Interviewer: The target is a YkgJ family cysteine cluster protein from Myxococcia: MTFDCQACGACCCNPRENRAEGYRDYVLVEPGARLLRRLRILDRYTVVNAQGERHLKLAGNDERCAALEGSLGKRVRCAIYRDRPAGCRKIEPGDARCLIARADYGLP

The starting nanobody, numbered sequentially along its chain, is: QVQLVESGGGLVQAGGSLRLSCAASGSTFSRYVMGWYRQAPGKQRDFLAVILRNGTPLYADSVKGRFTISRDNAKNTAYLQMNSLKVEDTAVYYCAAFLRRNLGLEYWGQGTQVTVSS

Designer: All structures and outcomes here are computed, and no experiment backs them.

Interviewer: What does L58R do in the binder's CDR2?

Designer: It brings a predicted loss, so the starting sequence stays the baseline. Leucine lies against the target's L99 and I100, while arginine keeps L99 and trades I100 for A103. A charged side chain may fit this nonpolar patch less well when it finds no polar partner.

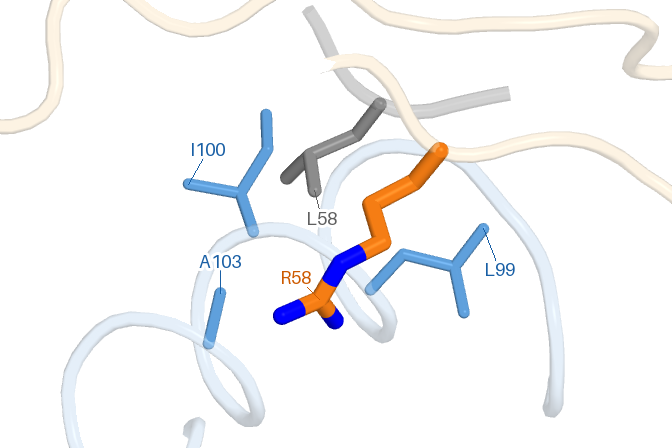
L58R, with the old side chain in gray, the new one in orange, and target residues L99, I100 and A103 in blue. In every panel, a dashed line is a polar contact in that particular model; the description keeps to bonds found in a majority of the models.

Interviewer: And N102S, in CDR3?

Designer: The prediction is essentially unchanged, and the baseline stands. Asparagine hydrogen-bonds to the target's Y23 and the backbone of D25, and its own backbone bonds to R97. Serine keeps only the D25 bond, which suggests the other two add little.

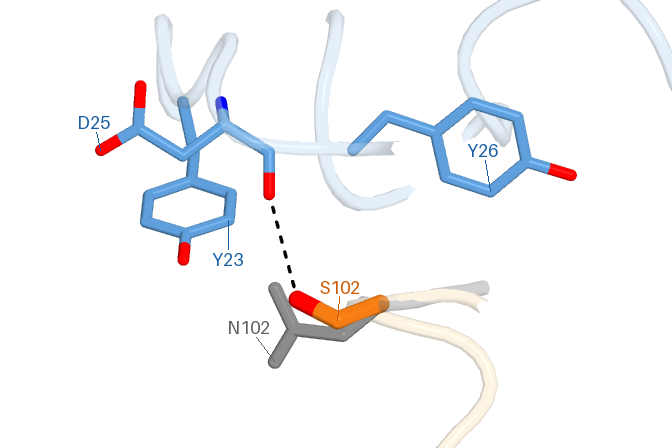
N102S beside target residues Y23, D25 and Y26.

Interviewer: What about L105A, further along that loop?

Designer: It comes out level and isn't kept. Leucine only grazes the target's R97, and alanine has no lasting contact, so the larger side chain seems dispensable.

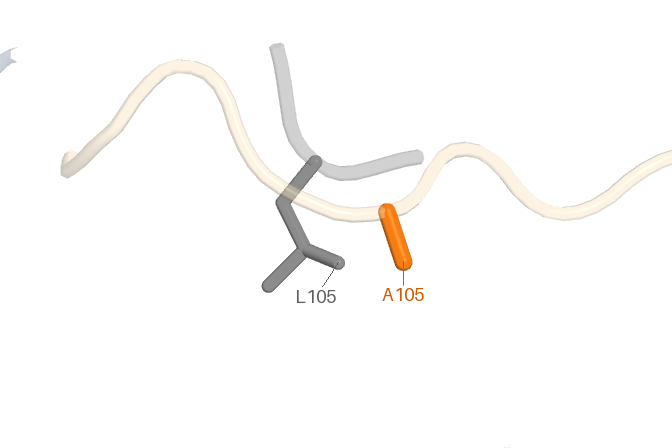
L105A, with no target residue near enough to draw.

Interviewer: How does V50T in CDR2 compare?

Designer: There is no appreciable predicted change, so valine stays. Both residues rest on the target's A96 and I100. Threonine has nearly the same branched shape, which probably lets it fill the same space despite its hydroxyl.

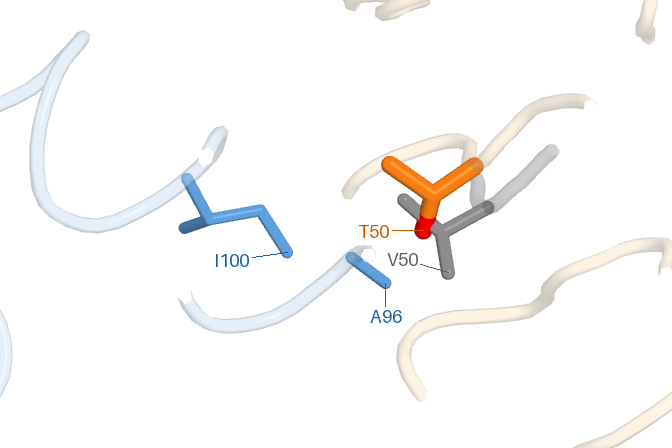
V50T with target residues A96 and I100.

Interviewer: What happens with R101K in CDR3?

Designer: That is another predicted tie, and we keep arginine. Lysine preserves the backbone hydrogen bond to the target's N18, the contact with Y23 and the salt bridge to E21. Either long, positive side chain appears to serve here.

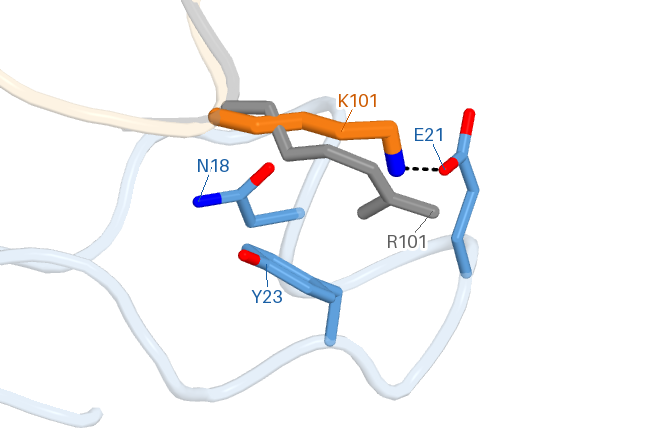
R101K with target residues N18, E21 and Y23.

Interviewer: Suppose we make N102R.

Designer: We get a predicted gain, and this design becomes the baseline. Arginine gives up asparagine's bonds to the target's Y23 and R97 but keeps the one to the D25 backbone. It also lies along D25, Y26 and L28 and forms salt bridges with D25 and E53. Next door, the binder's R101 switches its salt bridge from E21 to D25. The likely advantage is reach combined with positive charge, since neither asparagine nor serine can pair with those acids that way.

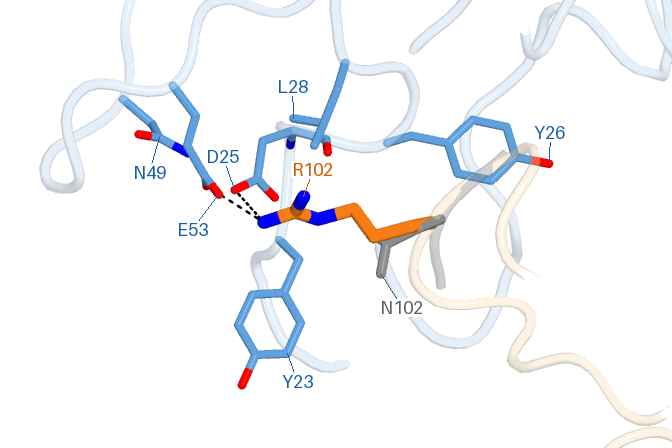
N102R among target residues Y23, D25, Y26, L28, N49 and E53.

Interviewer: What does F98R do, near the start of CDR3?

Designer: The predicted loss is large, and it is discarded. Phenylalanine sits against the target's A96, R97 and I100. With arginine, the complex has no reliable placement, so there are no new contacts to interpret. Putting a positive charge against a mostly nonpolar patch, next to R97, is a plausible cause.

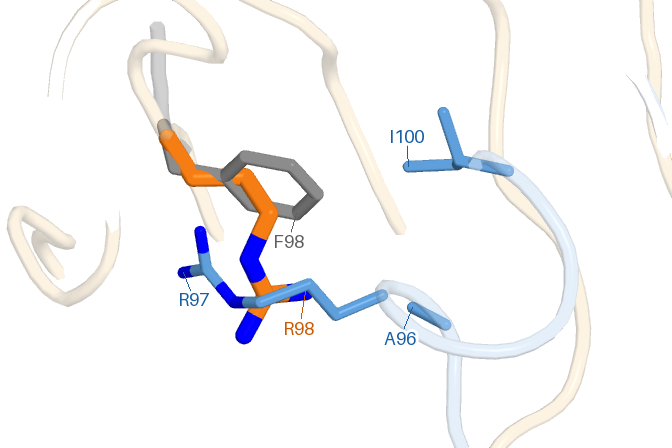
F98R with target residues A96, R97 and I100.

Interviewer: And L103F, also in CDR3?

Designer: A predicted loss, so leucine remains. It nestles among the target's Y26, V27, G87, C88, I91 and R97, with a backbone-to-backbone hydrogen bond to Y26. Phenylalanine loses that bond and touches only G87 and K90. The binder's R100 also loses its hold on the target's P15, I100 and D104. The ring may be too bulky to sit there without disturbing the loop.

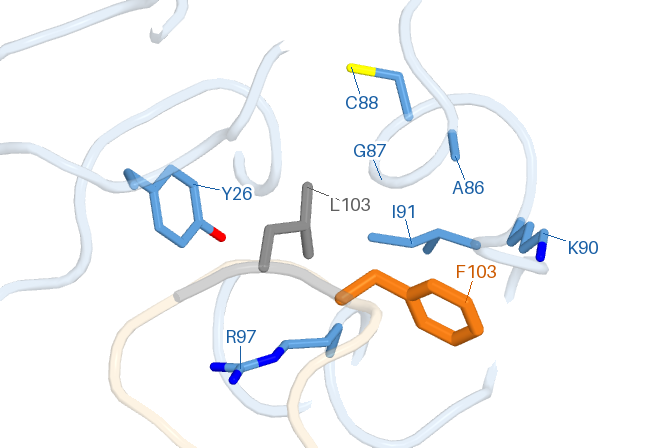
L103F with target residues Y26, A86, G87, C88, K90, I91 and R97.

Interviewer: Back in CDR2, how does R53I fare?

Designer: It scores as a predicted loss and is dropped. Both side chains only brush the target's E17 here, so direct contacts explain little. The differences are in CDR3, where the binder's R101 moves from target D25 to E21, R102 loses its bond to the D25 backbone, and R100 leaves P15. Arginine at 53 may help indirectly, by offering positive charge near an acidic surface.

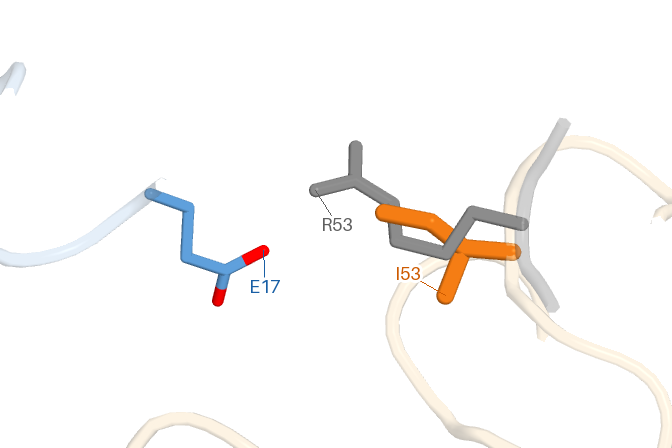
R53I beside target residue E17.

Interviewer: What about R53L?

Designer: Again the outcome is a predicted loss, leaving the baseline as it is. Leucine makes no stable target contact, and CDR3 gives up the same interactions as with isoleucine. A new hydrogen bond from the binder's R102 to the target's H55 evidently doesn't compensate.

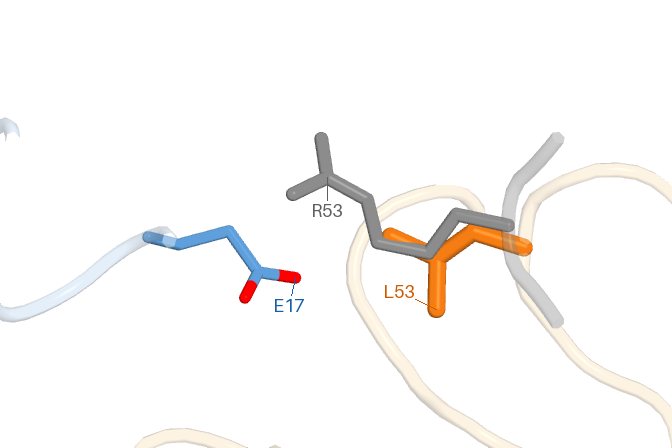
R53L beside target residue E17.

Interviewer: What comes of F98I?

Designer: A predicted gain, so the baseline now carries N102R+F98I. Isoleucine touches the target's A96, R97 and I100 more lightly than phenylalanine does, while the binder's V33 in CDR1 gains contact with I100. The contacts don't fully explain the result. A smaller side chain that stays nonpolar, unlike arginine, may let its neighbors settle against that helix.

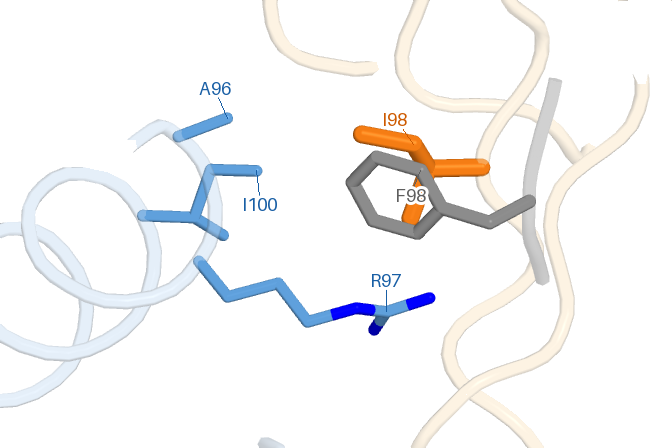
F98I with target residues A96, R97 and I100.

Interviewer: How about L105P?

Designer: That causes a large predicted loss and goes no further. In this baseline, the leucine backbone hydrogen-bonds to the target's R97, whereas proline merely skims K90. The binder's R101 loses its D25 salt bridge, R102 leaves L28, and L103 leaves C88. Since alanine is tolerated in the starting design, I suspect proline's rigid backbone bends the loop out of shape.

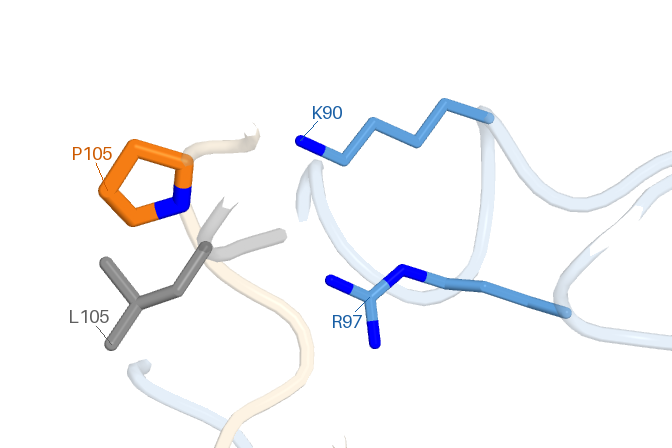
L105P with target residues K90 and R97.

Interviewer: What does R53W do?

Designer: The predicted loss is large, and arginine stays. In the current baseline it forms a salt bridge with the target's E17, which tryptophan hardly touches. The binder's R101 again loses D25, and L58 loses the target's I100. As with isoleucine and leucine, removing the positive charge seems costly, and the bulky ring may add to the trouble.

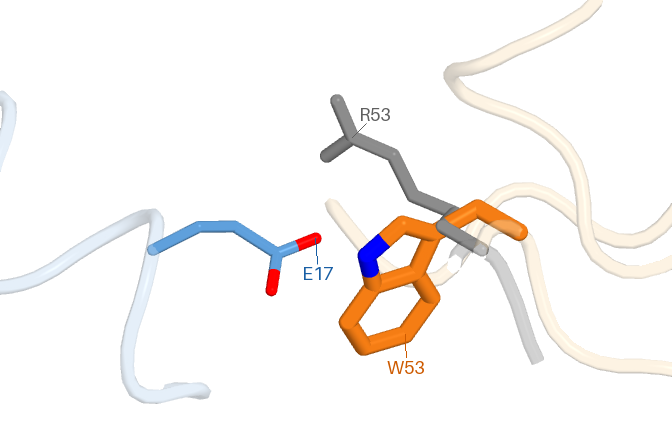
R53W beside target residue E17.

Interviewer: And L58V?

Designer: It is set aside after a large predicted loss. Leucine now spans the target's L99, I100 and A103, but valine reaches only L99. Valine is nonpolar too, so the problem is probably its shorter length.

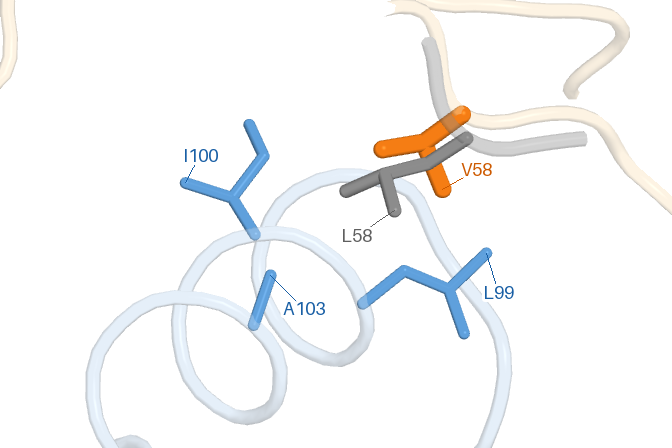
L58V with target residues L99, I100 and A103.

Interviewer: How does L103F do on the present baseline?

Designer: Here it gives a large predicted loss, so we retain leucine. The ring keeps the backbone bond to the target's Y26 and most of leucine's contacts, missing only C88. Yet the binder's R100 and R101 lose their salt bridges to E17 and D25, and R102 loses its bond to the D25 backbone. On both baselines, the larger residue appears to cost its neighbors their contacts.

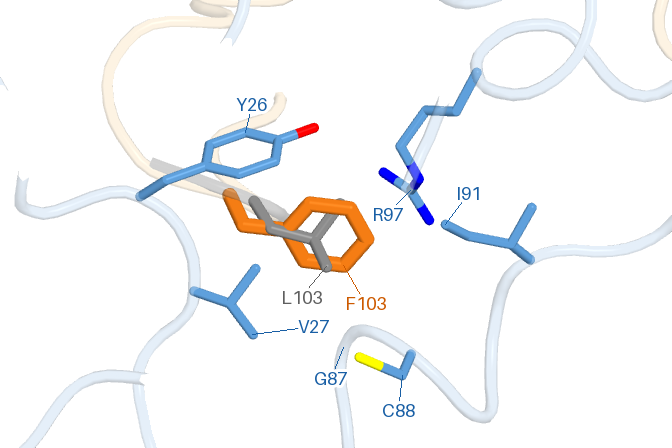
L103F with target residues Y26, V27, G87, C88, I91 and R97.

Interviewer: What happens with R101T?

Designer: A large predicted loss rules it out. Threonine keeps the backbone bond to the target's N18 and touches E17, N18 and Y23, but it cannot replace arginine's salt bridge to D25. The binder's R102 also loses its packing and backbone hydrogen bond there, suggesting that the two arginines support each other.

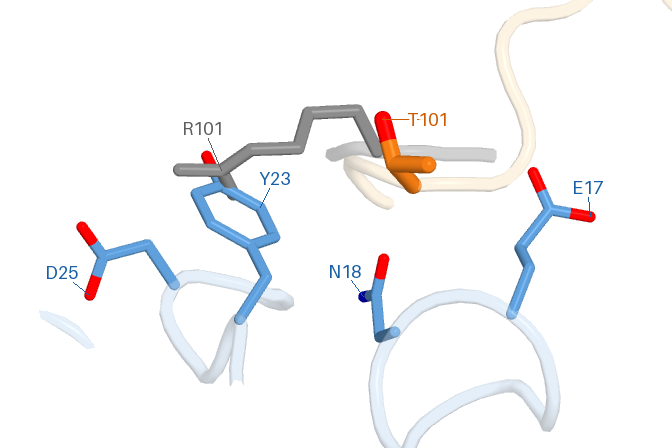
R101T with target residues E17, N18, Y23 and D25.

Interviewer: And with R101Y?

Designer: This too is a large predicted loss, and the baseline holds. Tyrosine keeps the target's N18 and Y23 and hydrogen-bonds to E21, but both it and the binder's R102 are left without D25. Lysine is tolerated in the starting design, while neutral residues, small or large, fare badly in this one. That points to charge as the important property.

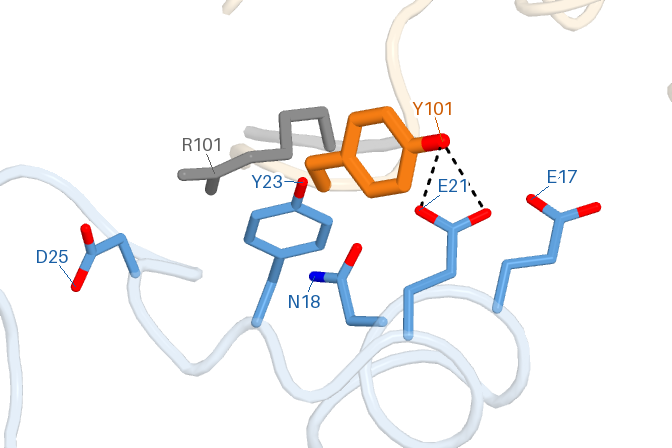
R101Y with target residues E17, N18, E21, Y23 and D25.

Interviewer: What about E106Q, toward the end of CDR3?

Designer: The prediction hardly moves, so glutamate stays. It has only slight contact with the target's R97, whereas glutamine lies against R97 and hydrogen-bonds to it. Meanwhile the binder's L105 loses its backbone bond to that residue, so one interaction may simply offset the other.

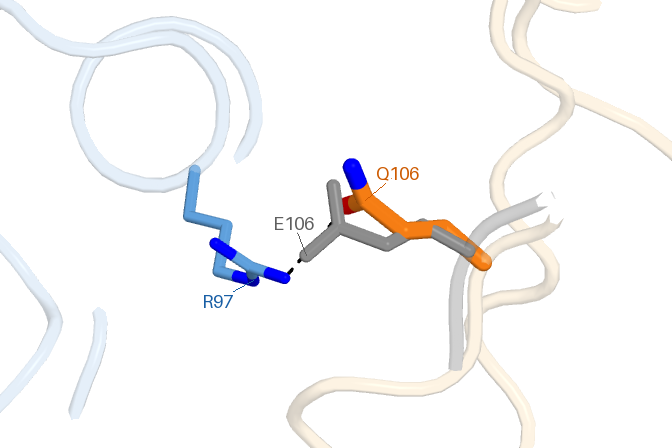
E106Q beside target residue R97.

Interviewer: What does L58R do on this baseline?

Designer: It yields a predicted gain and is carried forward. Arginine keeps the target's L99 and gives up I100 and A103, but extends to P108 and hydrogen-bonds to the backbone of L107. The binder's L52 takes over contact with A103. In the starting design, where the same replacement is a predicted loss, arginine finds no such polar partner. N102R+F98I may position it to reach the end of the target's chain, though these designs don't show which replacement makes the difference.

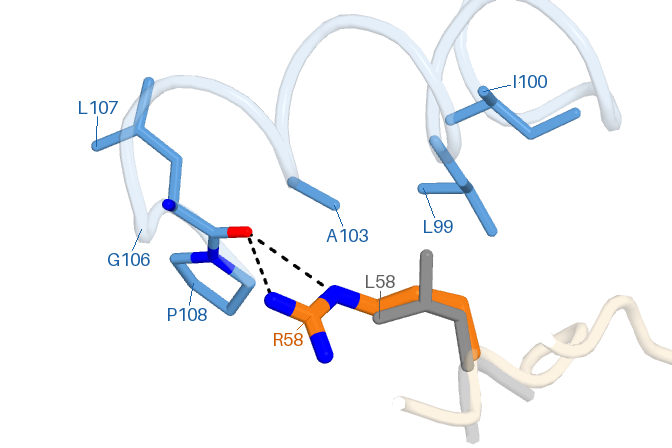
L58R with target residues L99, I100, A103, G106, L107 and P108.

Interviewer: Which design is best overall?

Designer: L58R+F98I+N102R, with a large predicted gain over the start and a confidently modelled interface. Its sequence is: QVQLVESGGGLVQAGGSLRLSCAASGSTFSRYVMGWYRQAPGKQRDFLAVILRNGTPRYADSVKGRFTISRDNAKNTAYLQMNSLKVEDTAVYYCAAILRRRLGLEYWGQGTQVTVSS

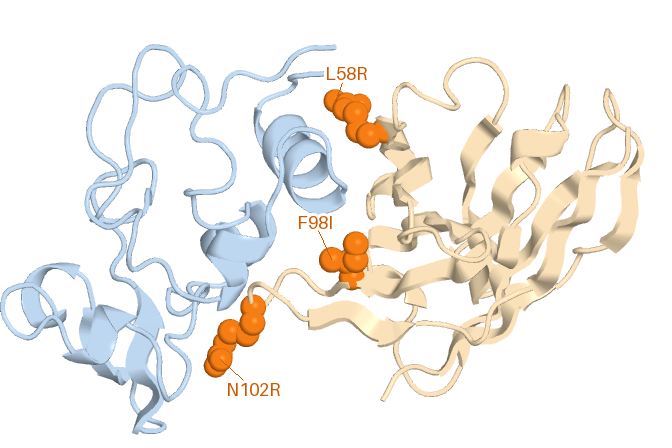
The whole final complex, with the target in pale blue, the binder in pale orange, and side chains that differ from the start as orange spheres.

Interviewer: So what does this target want from a binder?

Designer: The predictions favor positive side chains facing its acidic residues. The binder's R102 pairs with target D25 and E53, R101 with D25, and R53 with E17. R100 bridges to E17 and D104, though no design replaces it.

They also favor well-fitted nonpolar packing. The binder's L103 sits between the target's Y26, V27, C88 and I91, while V33, F47, V50 and I98 cover the helix bearing A96, L99 and I100. Position 98 does best with the compact isoleucine. Position 58 needs length, with arginine preferred only when it reaches the target's L107 backbone.

The replacements to avoid are neutral residues at binder position 101, hydrophobic ones at 53, arginine at 98, phenylalanine at 103, valine at 58 and proline at 105. Threonine at 50, alanine at 105 and glutamine at 106 are tolerated but bring no predicted gain.